The target is an HTH lysR-type domain-containing protein from unclassified Pseudomonas; proteins of this family typically bind DNA and regulate transcription. The binder is an antibody Fv, a heavy-chain and a light-chain variable domain, each numbered sequentially from its first residue.

Target sequence: MKTESIKAVSEEEIRLDTNIFSEIDLNLMVTFLVIYEELNVSRTADKLGVTQPAVSNALVRLRAHFNDVLFERTRGGVKPTPRAEVLCNELKPAMNSIQLVLNRDRFIAHQRSEEAT
Starting binder: VH: EVQLQESGPSLVKPSQTLSLTCSVTGDSIEDDLWSWIRKFPGNKLEYMGYIDFFGDKFYHPSLKSRISITRDTSKNQYYLQLNSVTTEDTATYYCASQINGVWGAGTTVTVSS VL: DIVLTQSPATLSVTPGDSVSLSCRASQSVSNELHWYQQKSHESPRLLIKYAKQSVSGIPSRFSGSGSGTDFTLSINSVETEDFGMYFCQQVGGSVWTFGGGTKLEIK

Folding the sequences together gives this model.
């Protein structure tokens, strides 16, 4: 197992299971991470440029998918559950990798523009 | 199983405050978005607002100046207050669980002199 | 506000018929649309969530389709217990709204 995870993965070993992805909107992972950072529905809505009901509804969907409350009110404010902490740690590297891919062309275009000037 | 029951007055005079209680059993008040919805004569439904998992509120903008939704987690209840009512607020009022899609039986409130 | 237009207003059918109820939104709501049933003297109950997701305890003859602005609730082989009112609700806009309803009645 470790040897296979270290080496390059064959196409068959990394083939996407489209059924898993059809069960949840991947943009909910971004919403989850922003809720984790802000611990506040209104600030999350502001940061994402969406409405408060959109964040509330996203949290409903996240709770159903992960079968956990994910965040709960305490005397000190809103806190993540242990499950949410694990999810955050697992999702951050994955979402960062996706972000880097999406930004690559923008970064490359910016570097070429600066070199031309 | 989740059950909801509305309670409160059936008659309110114009300019007064309508106050309703929703009693929830079978789920914690902290585990859903808890809605107030009303049905006008003629079967038109209006979503009034909710109180969320954390006690934060969302209100329909047309009601925002006169509506308040609150909760008491120790009683597992949440509440509607609608200030300065008019005859146009005559409706059947429902409380509802957004996640479970379960509604109370509804309570008819008439606003009349 | 996003207006939901349900058609037809009334649909008369015989038990065993298959039917489709329409809900059209004035603006895109993506998949953020729910279907409810309300029978006479009963509370509404959730049938379909997020346009096409099944709900536990709801018969498989109920299904949903569509996205964006055009949504359909389908009932395959209507049973006598299915007669009543059907509402759509959108939760994609800044204000959540309901459609005007479709009455499903026996022919």
């Amino acid at each position: 197992m470790k040897t296979e995870s270290i080496k390059a993965v064959s196409e068959e070993e990394i083939r996407l299971d489209t059924n898993i992805f059809s069960e949840i909107d991947l943009n909910l992972m971004v919403t989850f991470l922003v809720i984790y950072e802000e611990l506040n529905v209104s600030r999350t809505a502001d940061k994402l440029g969406v409405t408060q009901p959109a964040v509330s509804n996203a949290l409903v969907r996240l709770r159903a998918h992960f079968n956990d409350v994910l965040f709960e009110r305490t005397r000190g404010g809103v806190k993540p559950t242990p499950r949410a902490e694990v999810l955050c740690n697992e999702l951050k590297p994955a979402m960062n990798s996706i972000q880097l891919v999406l930004n690559r062309d923008r970064f490359i275009a910016h570097q070429r523009s600066e070199e031309a000037t | 199983e989740v059950q909801l029951q509305e309670s409160g007055p059936s008659l309110v005079k114009p300019s007064q405050t309508l106050s309703l209680t929703c009693s929830v059993t079978g789920d914690s008040i902290e585990d859903d978005l808890w809605s107030w919805i009303r049905k006008f004569p003629g079967n038109k439904l209006e979503y009034m607002g909710y109180i969320d998992f954390f006690g934060d509120k969302f209100y329909h903008p047309s009601l925002k100046s006169r509506i308040s939704i609150t909760r008491d987690t120790s009683k597992n209840q949440y509440y509607l207050q609608l200030n300065s009512v008019t005859t146009e607020d005559t409706a059947t009022y429902y409380c509802a669980s957004q996640i479970n899609g379960v509604w109370g039986a509804g309570t008819t409130v008439t606003v009349s002199s | 506000d996003i207006v939901l237009t349900q058609s037809p207003a009334t649909l008369s059918v015989t038990p065993g018929d298959s039917v489709s109820l329409s809900c059209r939104a004035s603006q895109s709501v993506s998949n953020e649309l729910h279907w409810y049933q309300q029978k006479s003297h009963e509370s509404p109950r959730l049938l379909i969530k997020y346009a096409k997701q099944s709900v536990s305890g709801i018969p498989s003859r109920f299904s949903g389709s569509g996205s964006g602005t055009d949504f359909t609730l389908s009932i395959n082989s209507v049973e006598t217990e299915d007669f009543g009112m059907y509402f759509c609700q959108q939760v994609g806009g800044s204000v959540w709204t309901f459609g005007g309803g479709t009455k499903l009645e026996i022919k």

Every structure and every verdict on binding below was computed; none was measured.

The site lay mostly on target helices, with V41, Q52, P53, S56, N57, L59, V60, R61 and R63. Strand residues F71, E72, R73 and V78 bordered it, and T51 sat in a loop. It therefore combined greasy surface, polar groups and several positive charges. In the starting model, heavy-chain F53 and F54 covered much of the greasy part, while light-chain E32 and Y50 met N57 and R61. Each variant was compared with the best design so far, the template, which was replaced only when a variant was predicted to bind more strongly.

## Heavy-chain E30N

On this prediction, heavy-chain E30N would make binding weaker. E30, in CDR-H1, made only marginal contact with target R63, and N30 did the same. Elsewhere, light-chain N31 gained a hydrogen bond to R61 and light-chain E32 packed against R61, but heavy-chain F54 lost its packing on E72. Removing a negative charge close to an arginine may have cost some attraction.

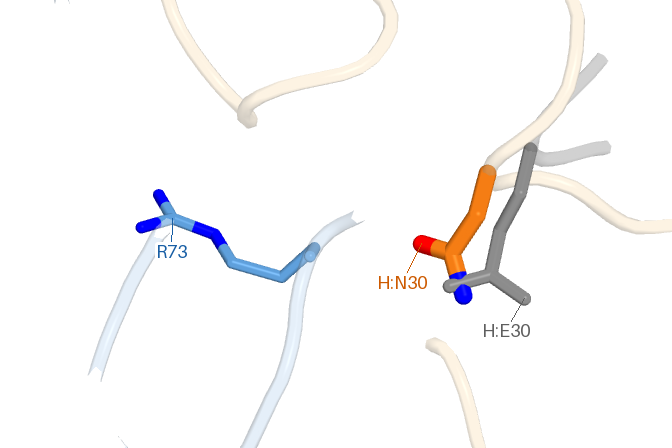
Heavy-chain E30N near target R73, with the old side chain in gray, the new one in orange and the target in blue. Here and below, any dashes link polar atoms that lie close in one sampled model; the text goes by what most predictions agree on, which may be fewer bonds.

## Heavy-chain F53L / light-chain G93L

Swapped into the template, heavy-chain F53L with light-chain G93L was predicted to impair binding severely. F53, in CDR-H2, had packed on target L59, V60 and R63; G93, in CDR-L3, had only grazed T51. The model found no reliable placement for the variant. Leucine lacks the aromatic ring of phenylalanine, which may have mattered, but the pair could not be separated here.

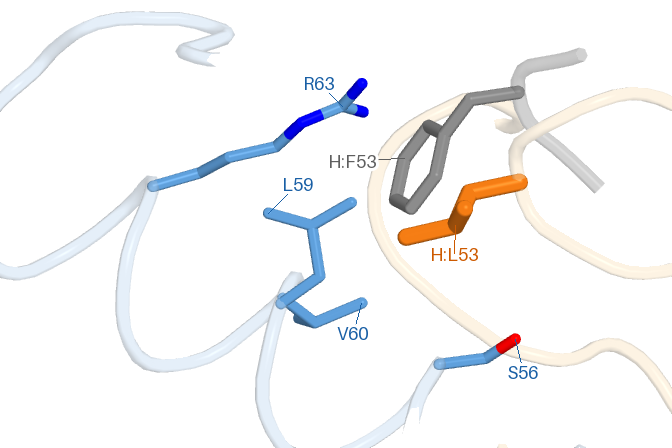
Heavy-chain F53L beside target S56, L59, V60 and R63.

## Light-chain W96N

Scoring of light-chain W96N against the target placed it far below the template in predicted binding. W96, in CDR-L3, had packed on target P53, and with N96 the modelled complex was no longer trustworthy. Asparagine is small and polar, so it probably could not replace the broad aromatic surface that had covered the proline.

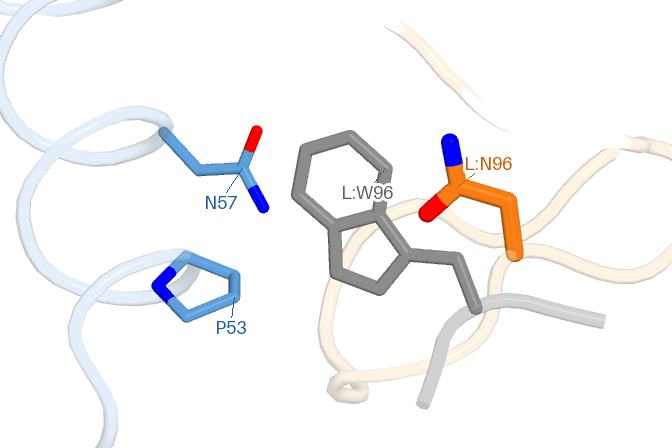
Light-chain W96N beside target P53 and N57.

## Light-chain S94R

Shown next was the binder carrying light-chain S94R, which was predicted to underperform the template by a wide margin. S94, in CDR-L3, had packed on target T51. No dependable pose emerged with arginine there. The likeliest reason is size: a long, charged side chain took the place of a very small one.

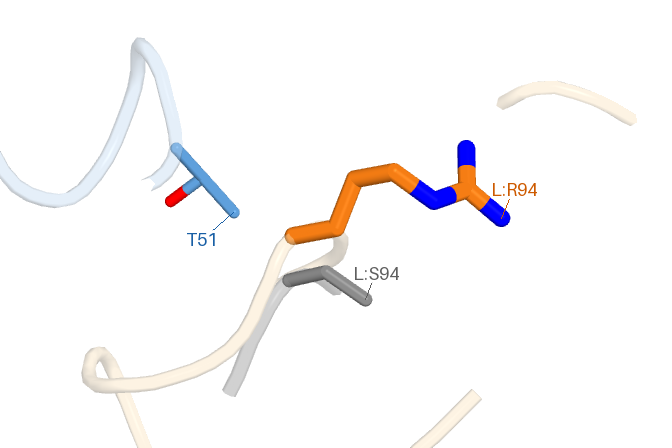
Light-chain S94R beside target T51.

## Light-chain E32W

The light-chain E32W variant, set against the template, was predicted to be a far weaker binder. E32, in CDR-L1, had formed a hydrogen bond to target N57 and a salt bridge with R61. The model could not place W32 with confidence. Tryptophan carries no negative charge, so it could not have kept the salt bridge, a plausible source of the loss.

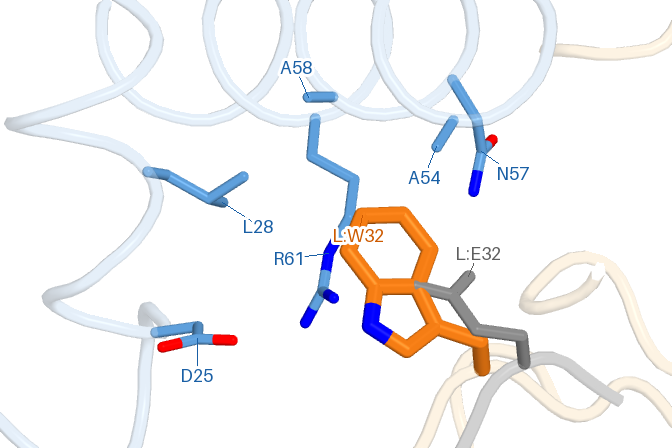
Light-chain E32W among target D25, L28, A54, N57, A58 and R61.

## Light-chain V91Y / W96Y

On this prediction, light-chain V91Y with W96Y would make binding far weaker. Both residues lie in CDR-L3, where V91 had lightly touched target N57 and W96 had packed on P53. The variant gave no reliable pose. Tyrosine is bulkier than valine and smaller than tryptophan, so either swap may have disturbed the fit; the test did not show which.

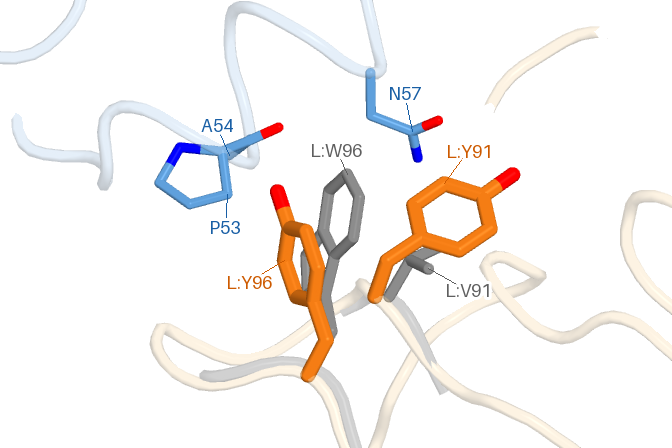
Light-chain V91Y and W96Y, laid onto the earlier design's pose, near target P53, A54 and N57.

## Heavy-chain F58S

Swapped into the template, heavy-chain F58S was predicted to impair binding severely. F58, in CDR-H2, had packed on target P53, and the model lost confidence in the complex once serine replaced it. Serine is small and polar, and probably left the proline without its greasy, aromatic partner.

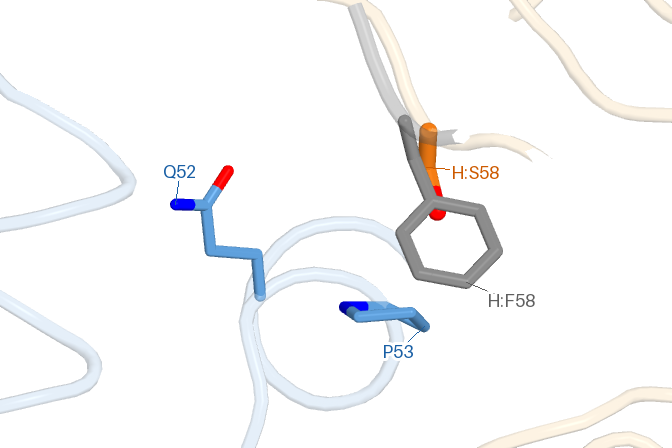
Heavy-chain F58S beside target Q52 and P53.

## Heavy-chain I99H / light-chain Y50V

Scoring of heavy-chain I99H with light-chain Y50V placed the pair far below the template in predicted binding. I99, in CDR-H3, had packed on target V60. Y50, in CDR-L2, had packed on R61 and formed a hydrogen bond to N57. Neither new residue could be placed dependably. Histidine is more polar than isoleucine, and valine has neither ring nor hydroxyl, so both swaps were plausible contributors.

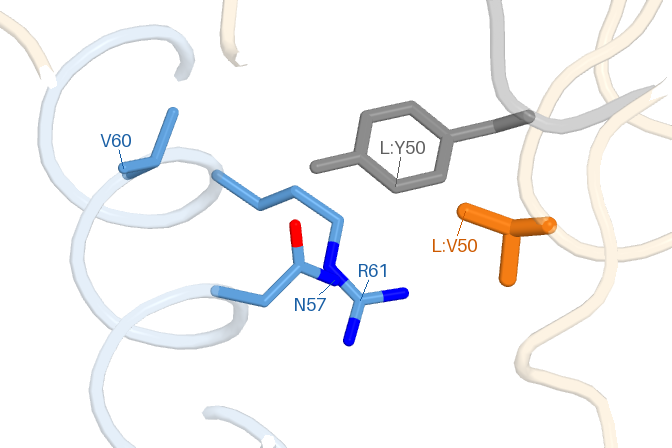
Light-chain Y50V near target N57, V60 and R61.

## Heavy-chain F54W

Shown here was the binder carrying heavy-chain F54W, which was predicted to underperform the template. F54, in CDR-H2, had packed on target V41, L59, F71, E72, R73 and V78. W54 kept V41, L59, F71 and V78 and added N40, but gave up packing on E72 and R73. The backbone hydrogen bond to R73 survived. The larger tryptophan probably fitted this spot less well than phenylalanine.

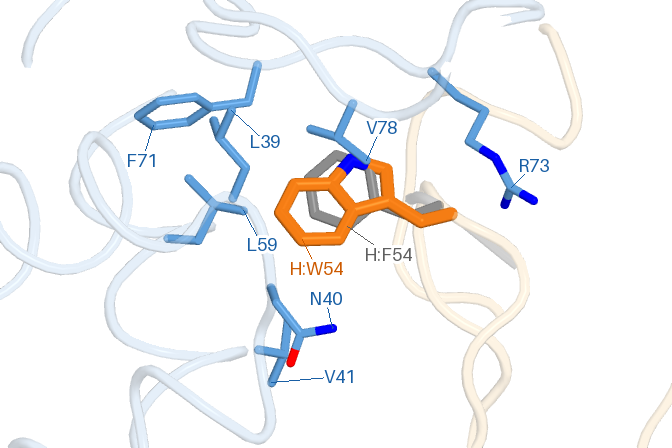
Heavy-chain F54W among target L39, N40, V41, L59, F71, R73 and V78.

## Heavy-chain D56L

The heavy-chain D56L variant, set against the template, was predicted to be a far weaker binder. D56, in CDR-H2, had no steady contact with the target, and the variant had no trustworthy pose, so the contacts do not explain the size of the drop. Losing a negative charge near an arginine-rich surface is one possible cause.

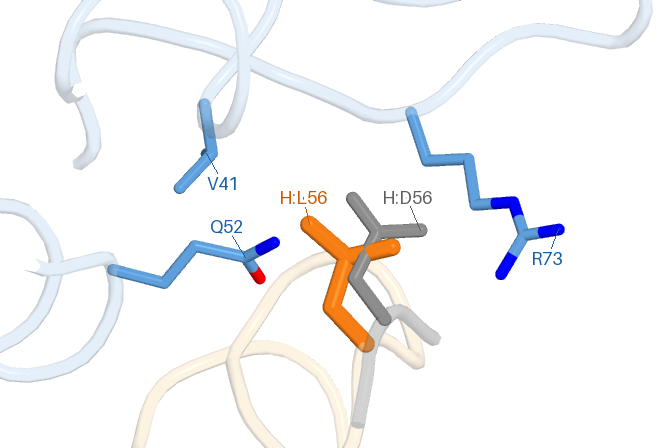
Heavy-chain D56L near target V41, Q52 and R73.

## Light-chain N31D

On this prediction, light-chain N31D would make binding stronger, and the variant became the new template. N31, in CDR-L1, had barely reached target R61, whereas D31 formed a salt bridge with it. The swap supplied a negative charge to a positive partner, which probably accounts for the gain.

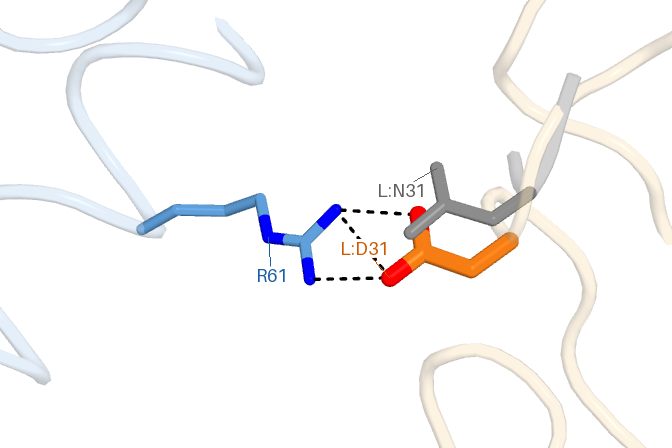
Light-chain N31D beside target R61.

## Heavy-chain F54L

Swapped into the template, heavy-chain F54L was predicted to impair binding severely. L54 still packed on target F71, E72 and V78 and kept the backbone hydrogen bond to R73, but lost the packing of F54 on V41, L59 and R73. Leucine is smaller and has no aromatic ring, so it probably filled the site less completely.

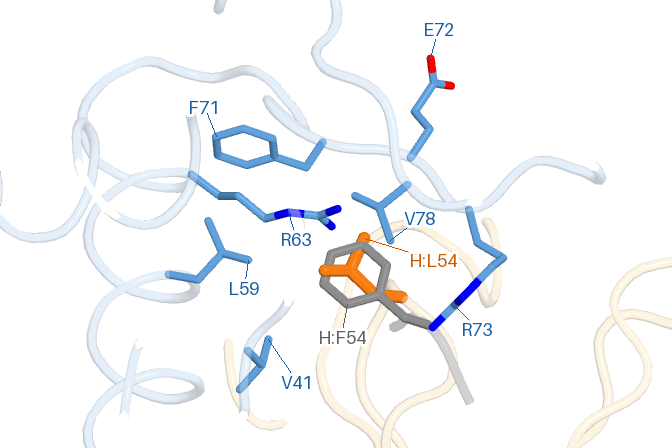
Heavy-chain F54L among target V41, L59, R63, F71, E72, R73 and V78.

## Heavy-chain F53L / F54M

Scoring of heavy-chain F53L with F54M placed the pair far below the template in predicted binding. L53 kept target L59 and R63 but lost V60. M54 lost E72 and R73 packing while adding I35, L39 and N40, and its backbone hydrogen bond to R73 remained. Heavy-chain D31 and D56 also gained hydrogen bonds, to R63 and to the backbone of V41. The contact count alone does not explain the drop; losing two aromatic rings together may.

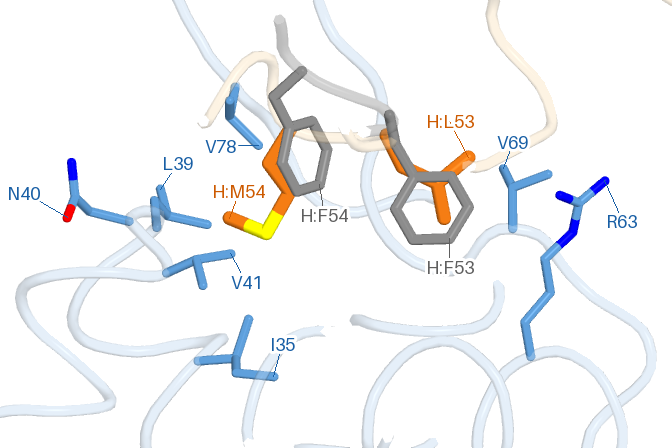
Heavy-chain F53L and F54M near target I35, L39, N40, V41, R63, V69 and V78.

## Heavy-chain D56F

Shown next was the binder carrying heavy-chain D56F, which was predicted to underperform the template by a wide margin. D56 had only brushed target R73, and F56 had no confident placement. So slight a contact cannot account for the result, though here too a negative charge near an arginine was lost.

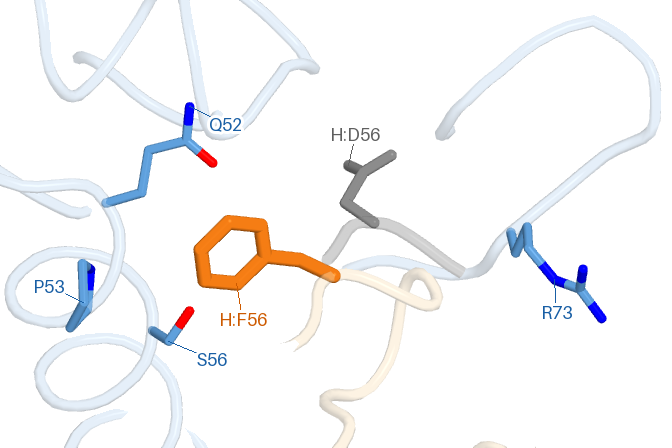
Heavy-chain D56F near target Q52, P53, S56 and R73.

## Heavy-chain F53L

The heavy-chain F53L variant, set against the template, was predicted to be a far weaker binder. F53 had packed on target L59, V60 and R63, and L53 left the model without a reliable pose. This time the swap stood alone, so the loss belonged to it. The missing aromatic ring is the likely reason.

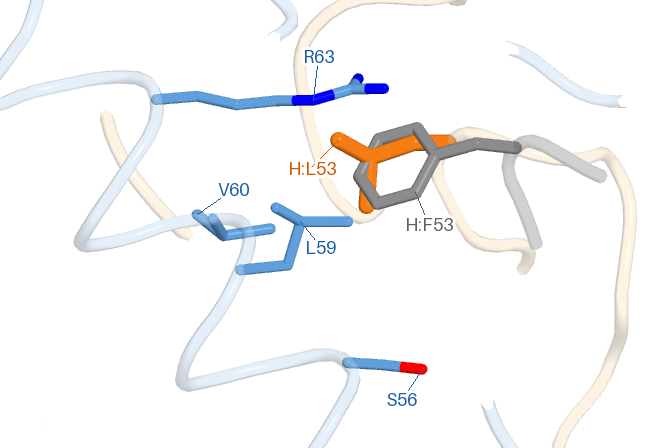
Heavy-chain F53L, tested alone, beside target S56, L59, V60 and R63.

## Heavy-chain K57T / light-chain V95S

On this prediction, heavy-chain K57T with light-chain V95S would make binding stronger, and the pair entered the template. The backbone hydrogen bond from heavy-chain position 57 to target Q52 was unchanged, light-chain position 95 had no steady contact before or after, and light-chain S94 lost its packing on T51. The contacts do not explain the gain. Removing a positive charge near an arginine-rich site may have helped, but the swaps were not separated.

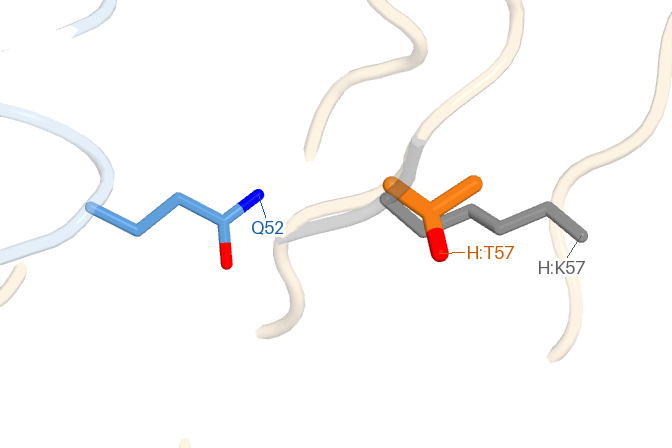
Heavy-chain K57T beside target Q52.

## Heavy-chain F53Q / light-chain Q53Y

Swapped into the template, heavy-chain F53Q with light-chain Q53Y was predicted to impair binding severely. Heavy-chain F53 had packed on target L59, V60 and R63; light-chain Q53, in CDR-L2, had barely met R61. Neither replacement was placed with confidence. Polar glutamine probably suited the greasy L59 and V60 poorly, although the light-chain swap may have contributed.

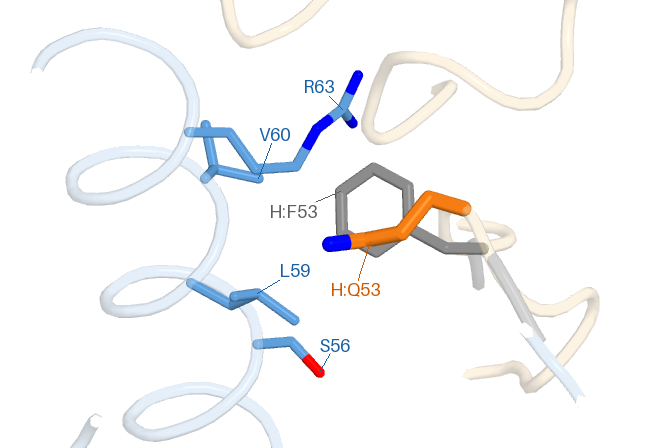
Heavy-chain F53Q beside target S56, L59, V60 and R63.

## Light-chain Y50W

Scoring of light-chain Y50W against the target placed it above the template in predicted binding, and it was carried forward. W50 kept the packing on target N57 and R61 but lost tyrosine's hydrogen bond to N57. Light-chain V91 gained a backbone hydrogen bond to N57, and light-chain W96 packed on it. In exchange, light-chain E32 lost its salt bridge with R61 and heavy-chain Y50 its packing on P53. Tryptophan's larger aromatic surface probably outweighed these losses.

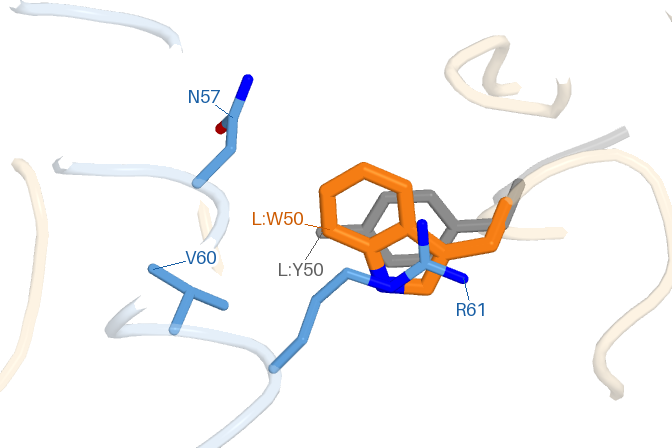
Light-chain Y50W near target N57, V60 and R61.

## The final design and its lessons

The last template was the best design overall, predicted to bind far more strongly than the starting one. It carried light-chain N31D, V95S and Y50W and heavy-chain K57T.

Final binder: VH: EVQLQESGPSLVKPSQTLSLTCSVTGDSIEDDLWSWIRKFPGNKLEYMGYIDFFGDTFYHPSLKSRISITRDTSKNQYYLQLNSVTTEDTATYYCASQINGVWGAGTTVTVSS VL: DIVLTQSPATLSVTPGDSVSLSCRASQSVSDELHWYQQKSHESPRLLIKWAKQSVSGIPSRFSGSGSGTDFTLSINSVETEDFGMYFCQQVGGSSWTFGGGTKLEIK

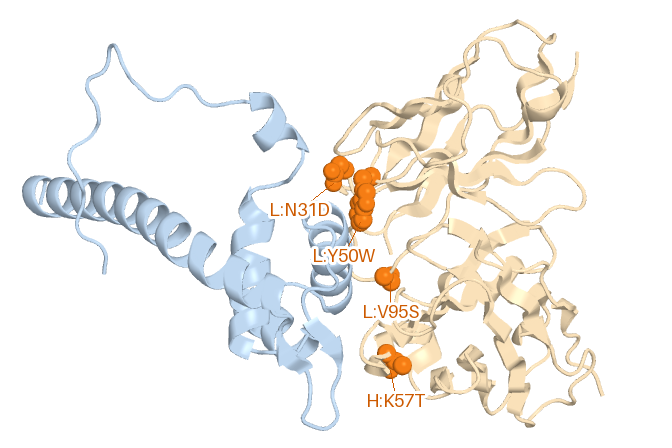
The whole final complex, with the target in pale blue, the binder in pale orange and the changed side chains as orange spheres.

The predictions favor a binder that keeps aromatic rings on the greasy part of this target. Heavy-chain F53, over L59, V60 and R63, should stay phenylalanine: leucine failed alone, and glutamine failed in a pair. Heavy-chain F54 also suits its place among V41, L59, F71 and V78; tryptophan was worse and leucine far worse, while methionine was tried only alongside F53L. Around P53, heavy-chain F58 and light-chain W96 should remain large and aromatic, since serine and asparagine respectively were heavily penalized.

The arginines call for acidic partners. Light-chain D31 pairs with R61, and replacing light-chain E32 with tryptophan was costly. Heavy-chain D56 is also best kept, though its contacts do not show why. At light-chain position 50, a broad aromatic residue is favored over N57 and R61, with tryptophan ahead of tyrosine.

What to avoid is a bulky, charged residue at light-chain position 94, or a small or polar one where a ring covers the target. Some advice stays tentative: heavy-chain I99 was changed only in a pair, and the benefit of K57T with V95S cannot be assigned to either swap.